# Tuning an antibody against ribosomal protein uL24

A phenylalanine on a β-strand, with arginines and an isoleucine nearby, was the most distinctive residue of the site studied here. The target was uL24, a protein of the large subunit of the bacterial ribosome, and the binder was an antibody Fv made of VH and VL domains. None of these antibodies was made or assayed, so every structure and binding effect is a prediction.

Target sequence: MAARIRRGDRVEVISGANKGQRGEVTRVFPDAQRAIVQGVNRVTKHTKPRGMGQPGGIVQEEAAIHLSNLALIDPKTDKRTRVSFRVLDNGSKVRVARATGNLIEG

Starting antibody: VH: DVQLQESGPGLVKPSQSLSLTCSVTGYSITSADDWNWIRQFPGNKLEWMGYIYAFGIIEYNPSLKNRVSITRDTSKNQFFLKLNSVTAEDTARYYCTRKRYYDEYWGQGTLVTVSA VL: DIVMTQSQKFMSTSVGDRVSITCKASQNVRKSVAWYQQKPGQSPKLLIYSASNRHTGVPDRFTGSGSGTDFTLTINNMKSEDLADYFCQQDYDSTYTFGAGTKLELK

The two are predicted to dock like this:
């Protein structure tokens, strides 16, 4: 089945603690059905001090979000959209925004 | 520095399971890195088998998905490969690796021969 | 699945030569290609990541180029220590697919 969410897409979180946040998909995990979205679902990691003069700190990472919690943003309308697939004359599949018919590249 | 070492039986009979351990020192296997198993066949072809990632995310090579499993024991800082129903075609050198897009570490590899 | 094709299995070369090894992806992988060097009895070693960036400690005679589907590893001023197997590898779709390798040999 063709992928609904791909690396490089802009997406919006539609449920859970990060609902309403937007970002670019930087990585997709097909088997896990998760993606990393830049700037979204940040978790805090405490780093340990290392020797004299090397204090610890706090770093943040983007944890993966399940794909069912993500909606694609149509780049032309800047609105969340559902995706359908169109088969072109050459047999390739492209994604289209269902409400508008706009092609979604990538 | 990060060091990875593969261990396990060097000879496995057909139809049995191959089980390998990767022991990691110098870094936590719970990190946001790809902790991989990769094998190299006679004739030098490389095949990625799968990885385990942060929060227990696992990805497998689709061609192996029905036979392979990867697990870990974070208290021992080890991760494991199990390959079921092996045949002679699974004879290879098996590596464990830590991969990022700009950096990576490989173990020495361990030879596993599948022979009756 | 993304297939990485190295059409030349063997390449004959001489010390001092400029050598170019090619790799073609079956679909657009942008710049998500790495190159590896492997000498006999050793594990593969990362040379180039993200198509064109040298890994730490790799001599500047190694350069990577390409984007999309066509990728090249170039060795300028080939040295005897550069005789090895070379593999391309994609990581665009969060899986790893390797080319079949190209072996550099002396003429």
């Amino acid at each position: 089945m063709a992928a609904r969410i791909r690396r490089g897409d802009r997406v919006e979180v539609i449920s859970g603690a990060n609902k309403g946040q937007r970002g670019e998909v930087t990585r997709v995990f097909p088997d896990a059905q998760r993606a990393i979205v830049q700037g979204v679902n940040r978790v805090t990691k405490h780093t340990k001090p290392r020797g004299m003069g090397q204090p610890g700190g706090i770093v943040q990472e983007e944890a993966a979000i399940h794909l069912s919690n993500l909606a694609l943003i149509d780049p032309k309308t800047d609105k969340r959209t559902r995706v359908s697939f169109r088969v072109l004359d050459n047999g390739s599949k492209v994604r289209v925004a269902r409400a508008t018919g706009n092609l979604i590249e990538g | 520095d990060v060091q990875l070492q593969e261990s396990g039986p060097g000879l496995v009979k057909p139809s049995q399971s191959l089980s390998l351990t990767c022991s990691v020192t110098g870094y936590s296997i719970t990190s946001a890195d790809d902790w991989n198993w990769i094998r190299q066949f006679p004739g030098n072809k490389l095949e990625w088998m799968g990885y385990i990632y942060a929060f227990g995310i696992i990805e497998y090579n689709p061609s192996l998905k029905n036979r392979v499993s990867i697990t870990r024991d974070t208290s021992k800082n080890q991760f494991f490969l199990k390959l079921n129903s092996v045949t002679a075609e699974d004879t290879a050198r098996y590596y464990c690796t830590r991969k990022r897009y700009y950096d990576e570490y490989w173990g020495q590899g361990t030879l596993v021969t599948v022979s009756a | 699945d993304i297939v990485m094709t190295q059409s030349q299995k063997f390449m004959s070369t001489s010390v001092g030569d400029r050598v170019s090894i090619t790799c073609k992806a079956s679909q657009n992988v942008r710049k998500s290609v790495a190159w590896y060097q492997q000498k006999p009895g050793q594990s593969p070693k990362l040379l180039i990541y993200s198509a064109s960036n040298r890994h730490t400690g790799v001599p500047d005679r190694f350069t990577g180029s390409g984007s999309g589907t066509d990728f090249t590893l170039t060795i300028n001023n080939m040295k005897s220590e550069d005789l090895a197997d070379y593999f391309c590898q994609q990581d665009y779709d969060s899986t790893y697919t390797f080319g079949a390798g190209t072996k550099l040999e002396l003429k």

Residues are numbered sequentially along each chain, not by an antibody numbering convention. Antibody residues carry a VH or VL label.

In the starting model, target F29 was surrounded by VH Y51, Y53, I57 and E59, all from CDR-H2. Beside it, target R27 formed a salt bridge with VH D34. The target loop from P30 to A32 met VH E59, while target R7 faced VL Y92. In each round, a script applied one or more mutations to the best design so far, and the variant was compared with that design.

## Around target F29 and R7

Round 1 combined VH Y53->V, VH I57->L, VL Y92->N and VL S94->N, and the set was strongly disfavored by the calculation. VH Y53 had rested against target F29 and I36, and VH I57 against target F29 and R34. VL Y92 had covered target R7, and VL S94 had hydrogen-bonded to target R27 and the V28 backbone. The variant could not be placed reliably on the target. Losing two aromatic rings may have been costly, but no one mutation could be blamed.

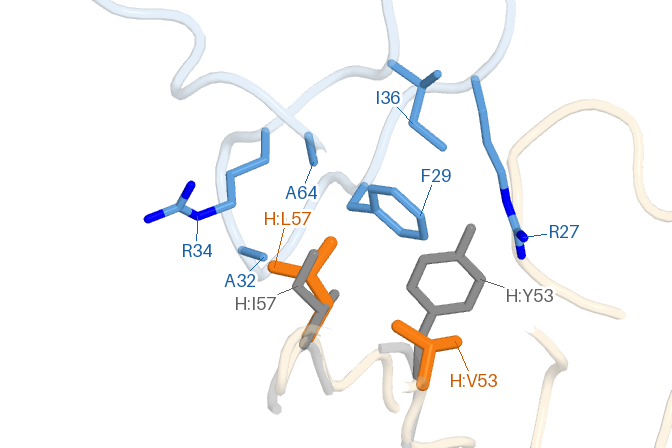
VH I57->L and Y53->V are laid onto the earlier design's pose near target F29, R34 and I36, with old side chains in gray, new ones in orange and target residues in blue. Throughout, dashed lines are the polar contacts of just the one model drawn; the text counts only contacts that most of the models share.

Round 2 tried VH I57->V alone, which was predicted to diminish binding sharply. The isoleucine had touched target F29 and R34, whereas valine left the model without a dependable binding position. Valine is only one carbon smaller, and round 1 had included leucine, which is branched differently. Both results were consistent with a pocket that needed isoleucine's particular shape, although the contacts did not explain so large a drop.

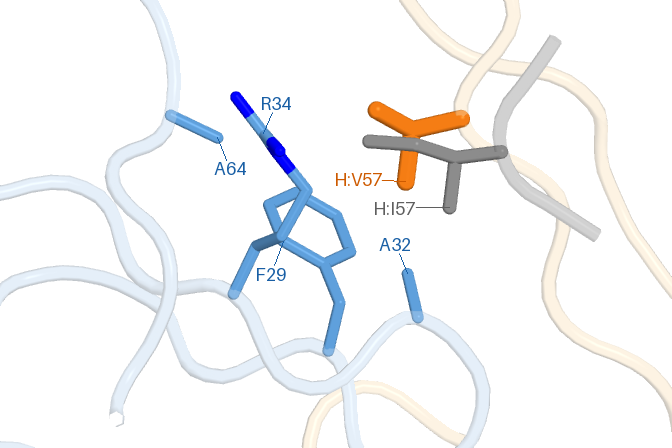
VH I57->V is shown with target F29, A32, R34 and A64.

In round 3, VL Y92->W was computed to be favorable. Tryptophan kept tyrosine's contact with target R7, and the backbones of both VL W92 and VL D91 gained hydrogen bonds to that arginine. An indole offers a broad, electron-rich face to a positively charged side chain, and it may have held the arginine where the CDR-L3 backbone could reach it. VL W92 was carried forward.

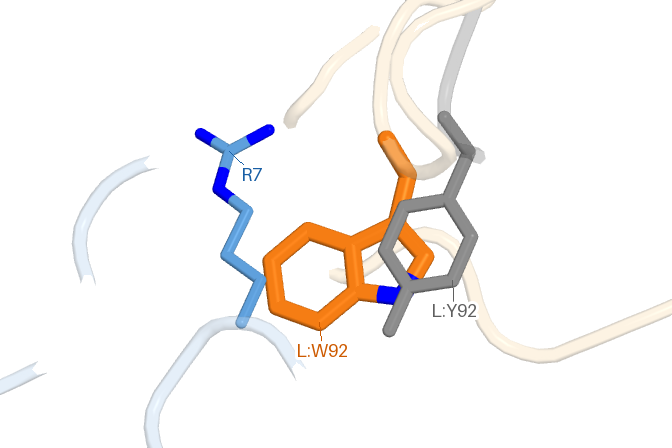
VL Y92->W is shown beside target R7.

Round 4 made VH E104->D, and the calculation was essentially indifferent. Neither residue at this CDR-H3 position made lasting contact with the target, so shortening the acid had little to act on. The glutamate stayed.

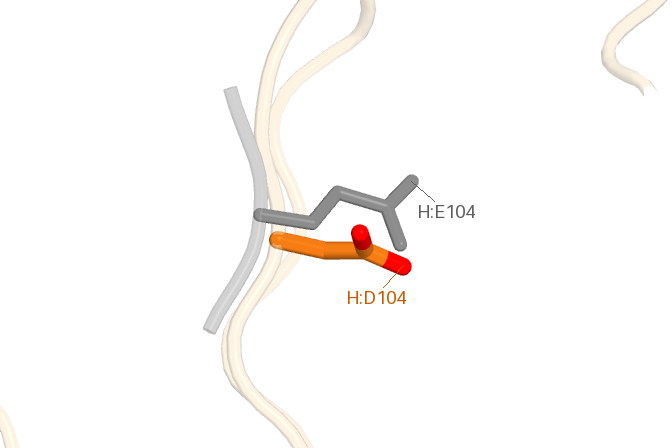
VH E104->D is shown with no target residue close enough to draw.

VH Y51->D, in round 5, was expected to hurt badly. The tyrosine had lain against target F29 and hydrogen-bonded to target R27, and with aspartate no convincing complex emerged. An acid near an arginine can look attractive, but this one removed a ring from beside target F29 and probably put a charge where nonpolar surface was needed.

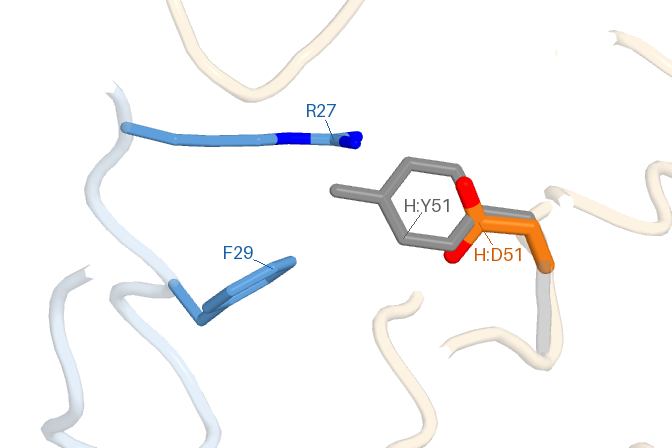
VH Y51->D is laid onto the earlier design's pose next to target R27 and F29.

Round 6 brought together VH Y53->E, VL S32->Q, VL W92->Y and VL S94->W, and proved far inferior by the score. Before the change, VH Y53 touched target F29 and I36, VL S32 and W92 engaged target R7, and VL S94 bonded to the target V28 backbone. Afterward, the antibody's position was too uncertain to read contacts from. A charge at a nonpolar patch and a bulky ring in place of a serine were both plausible causes, alongside the reversal of round 3.

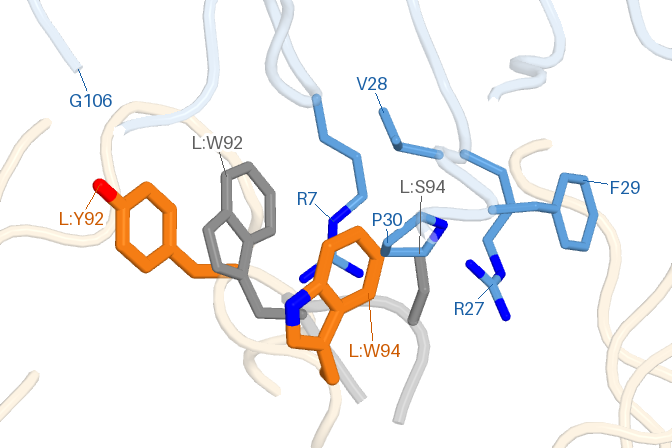
VL S94->W and W92->Y are shown with target R7, R27, V28, F29 and P30.

## The target P30 loop and the patch around V43

In round 7, VH E59->D was disfavored by the calculation. Aspartate kept the hydrogen bonds to the backbone of target D31 and A32 and still touched target F29, but it no longer reached target P30. Both acids sat close to the like charge of target D31. Glutamate's extra methylene therefore seemed to supply useful packing, and a regained hydrogen bond from VL S94 to target R27 did not make up for it.

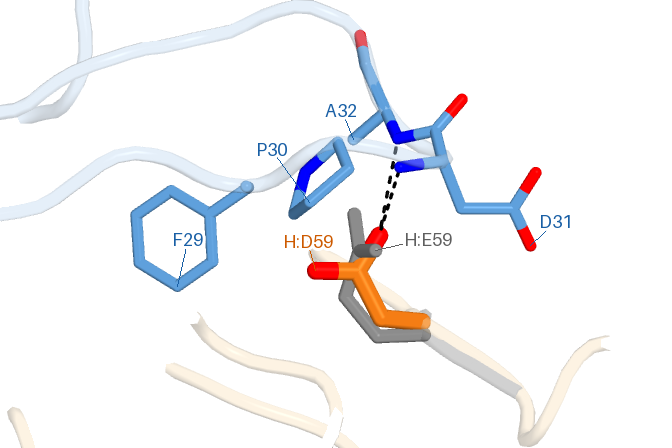
VH E59->D is shown against target F29, P30, D31 and A32.

Round 8 tested VH S31->T, with no appreciable change in predicted binding. Serine had grazed target K45, and threonine brushed target E61 instead. VH I57 also picked up a contact with target A32. This CDR-H1 position appeared too peripheral for one methyl group to matter, and the mutation was not kept.

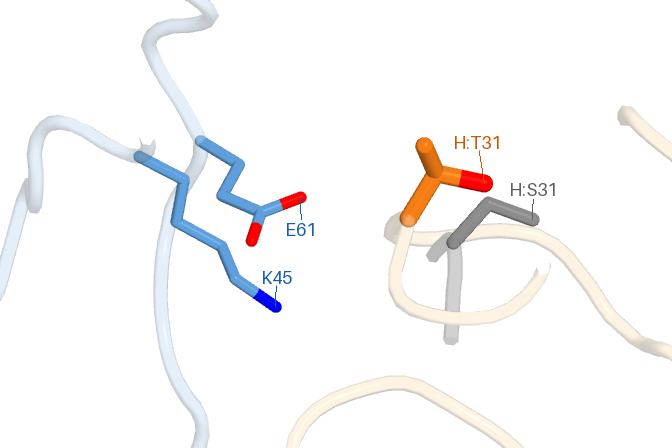
VH S31->T is shown near target K45 and E61.

Round 9 grouped VH S31->T, D33->A, F55->G and Y102->S, which together were computed to be neutral. VH positions 33 and 102 had no persistent target contact before or after, and VH T31 only skimmed target T47 and E61. Glycine gave up the contact of VH F55 with target V43. Meanwhile, VH G26 gained a backbone-to-backbone hydrogen bond with target R50, and VH A32 settled against target E61 and bonded to it through its backbone. Gains and losses may have canceled, and none of the mutations was retained.

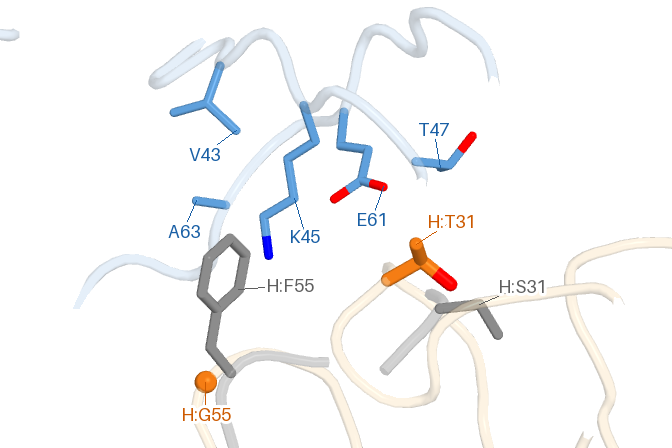
VH F55->G and S31->T are shown with target V43, K45, T47, E61 and A63.

For round 10, the mutations were VH S31->A, Y53->G, F55->K and Y60->F, and they were predicted to diminish binding greatly. VH S31 had been marginal, and VH Y60 had bonded to target D31 through its backbone, which phenylalanine also has. The more drastic changes removed the rings of VH Y53 and F55 from target F29, I36 and V43. No trustworthy arrangement of the complex resulted. All three variants that replaced VH Y53 had fallen steeply, which suggested that it mattered, though it was never changed alone.

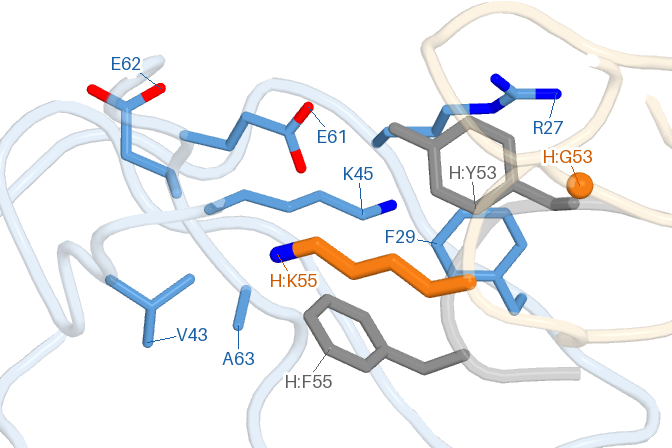
VH F55->K and Y53->G are laid onto the earlier design's pose near target F29, V43, E61 and A63.

## Target R27 and the surrounding surface

Round 11 introduced VH Y27->D, VH A32->N, VH D34->E and VL R30->Q, a combination computed to be highly unfavorable. VH Y27 had only glancing contact with target R50 and Q54, as did VH A32 with target E61 and VL R30 with target G106. VH D34 alone had a firm interaction, its salt bridge with target R27. The variant's placement was unreliable. A longer acid can spoil a salt bridge's geometry despite keeping the charge, but that remained only one possible explanation.

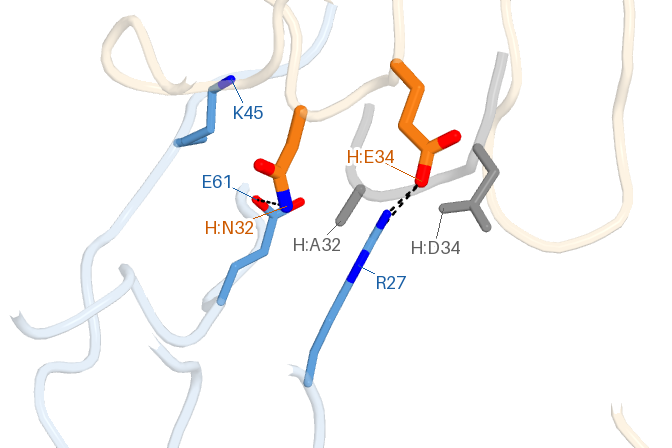
VH A32->N and D34->E are shown with target R27, K45 and E61.

In round 12, VH Y51->F was expected to help. Removing the hydroxyl ended this residue's hydrogen bond to target R27, but the ring now lay against both target R27 and F29, and VL Y96 formed a hydrogen bond to the arginine. Together with the aspartate of round 5, this suggested that the position needed its ring and could spare the polar group. VH F51 joined VL W92 in the best design so far.

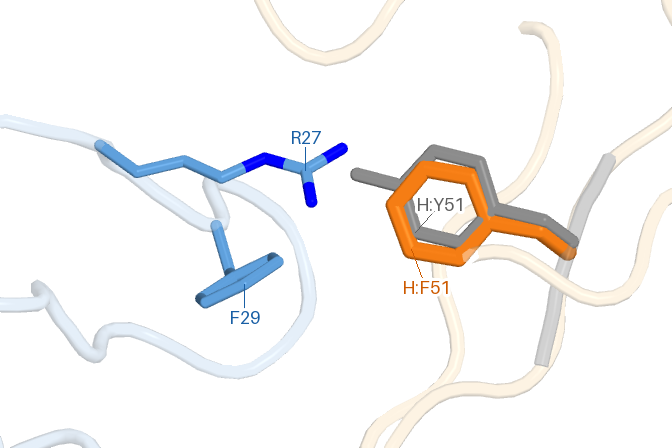
VH Y51->F is shown next to target R27 and F29.

VH Y60->Q, in round 13, left the score about level. The hydrogen bond to target D31 came from the backbone and survived the change of side chain. The salt bridge between framework residue VH K65 and target D31 disappeared at no evident net cost. The mutation was not adopted in this round.

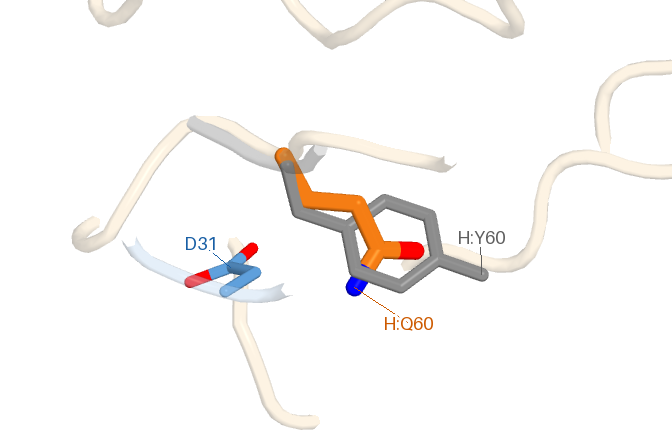
VH Y60->Q is shown beside target D31.

Round 14 made VH F55->V, which was inferior by the score. Phenylalanine had spanned target V43 and A63, while valine made no sustained contact. It was still hydrophobic but apparently too short. Glycine had been tolerated here in round 9, so the ring was not indispensable, perhaps because new CDR-H1 contacts had compensated in that variant.

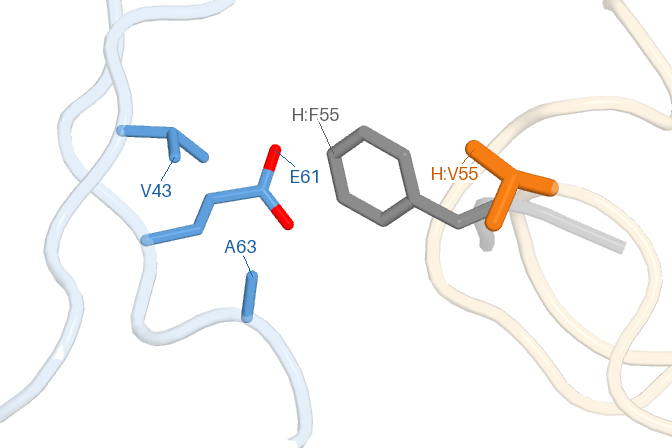
VH F55->V is shown with target V43, E61 and A63.

In round 15, VH T30->D was predicted to neither boost nor diminish binding noticeably. Threonine had hydrogen-bonded to target K45 through both backbone and side chain, whereas aspartate only just reached the lysine and formed no salt bridge. Such bonds at an exposed rim compete with water and may be worth little. The threonine remained.

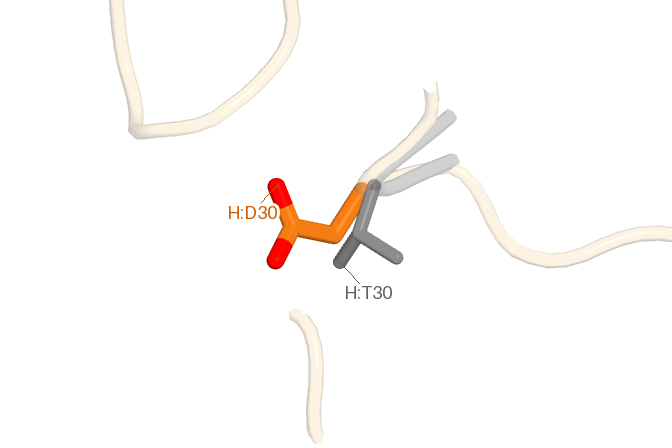
VH T30->D is shown with the old binder laid onto the new pose and no target residue close enough to draw.

Round 16 tried VL S94->Y, and it was expected to hurt. Serine had hydrogen-bonded to target R27 and the V28 backbone, and tyrosine exchanged both bonds for a contact with target P30. Its hydroxyl sits much farther from the main chain and presumably could not fill the same role. The asparagine and tryptophan tried here earlier also lacked a short hydroxyl arm, although other mutations had accompanied them.

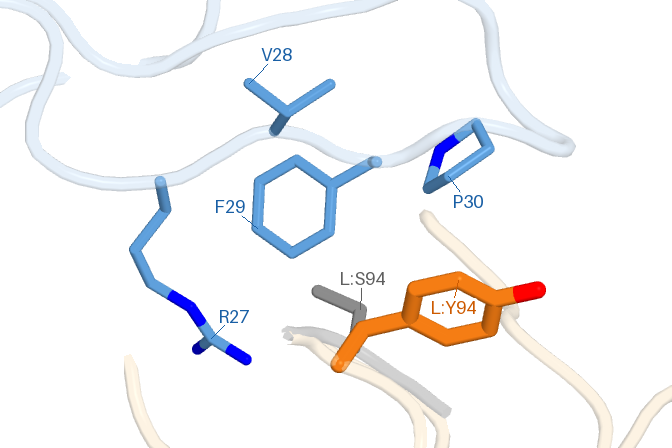
VL S94->Y is shown with target R27, V28, F29 and P30.

Round 17 combined VH A32->F, VH Y60->Q, VL S94->T and VL Y96->A, and the set was favored by the calculation. Where VH A32 had touched only target E61, phenylalanine extended across target V43, K45 and E61. Lysine and glutamate have nonpolar stems, so even these charged residues could support a ring. VL T94 kept the bond to the target V28 backbone and added contact with target P30, while VH Q60 kept its backbone bond to target D31. Both VL mutations gave up hydrogen bonds to target R27, and VL A96 had no lasting contact. The added packing plausibly outweighed those losses, but the benefit could be credited only to the group. All four mutations were carried forward.

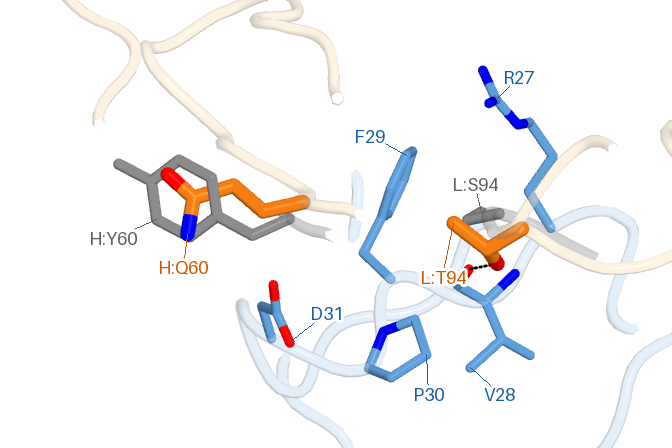
VL S94->T and VH Y60->Q are shown with target R27, V28, F29, P30 and D31.

In round 18, VH F32->A, VH D33->A, VH G56->D and VL T94->S were together computed to be unfavorable. VH A32 retained contact with target E61 but lost target V43 and K45. VL S94 still touched target P30 but lacked the bond to the V28 backbone. VH positions 33 and 56 stayed out of regular contact. The result supported a role for VH F32, VL T94 or both, without separating them from each other or from the accompanying mutations.

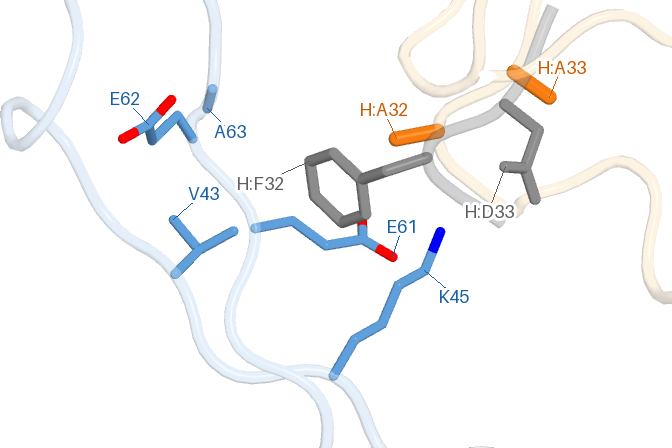
VH F32->A and D33->A are shown near target V43, K45 and E61.

## The whole interface

The best design overall came from round 17. It differed from the start by VH A32->F, Y51->F and Y60->Q, and by VL Y92->W, S94->T and Y96->A. It was predicted to bind far better than the starting antibody, and its interface was modelled with confidence.

Final antibody: VH: DVQLQESGPGLVKPSQSLSLTCSVTGYSITSFDDWNWIRQFPGNKLEWMGFIYAFGIIEQNPSLKNRVSITRDTSKNQFFLKLNSVTAEDTARYYCTRKRYYDEYWGQGTLVTVSA VL: DIVMTQSQKFMSTSVGDRVSITCKASQNVRKSVAWYQQKPGQSPKLLIYSASNRHTGVPDRFTGSGSGTDFTLTINNMKSEDLADYFCQQDWDTTATFGAGTKLELK

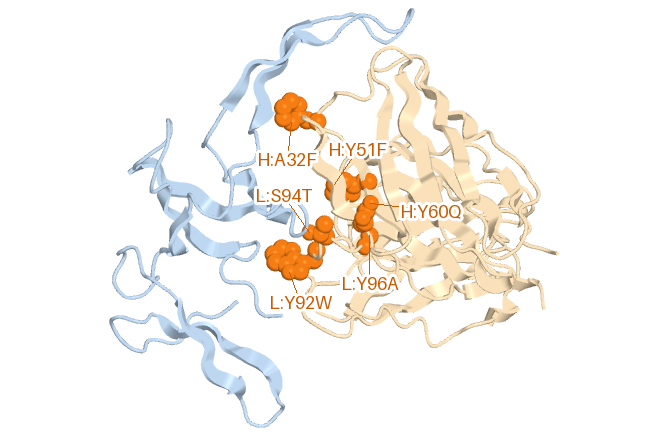
The final complex is shown with the target in pale blue, the antibody in pale orange and the side chains that differ from the start as orange spheres.

The predictions favored a closely fitted nonpolar surround for target F29, with phenylalanine at VH 51, isoleucine at VH 57 and, on less direct evidence, tyrosine at VH 53. They favored tryptophan at VL 92 against target R7 and the full length of glutamate at VH 59 along the target P30 loop. The best design also kept VH D34 paired with target R27, placed a ring at VH 32 across target V43, K45 and E61, and used threonine at VL 94 to reach target V28 and P30. Those three choices were tested only in combinations.

The changes to avoid, according to the predictions, were smaller or charged replacements for the nonpolar residues around target F29, a shorter acid at VH 59, a bulky ring at VL 94 and valine in place of VH F55. Single mutations at VH 30, 31, 60 and 104 made little computed difference. Overall, the calculations favored well-fitted side chains and hydrogen bonds involving the backbone, while several side-chain hydrogen bonds appeared expendable.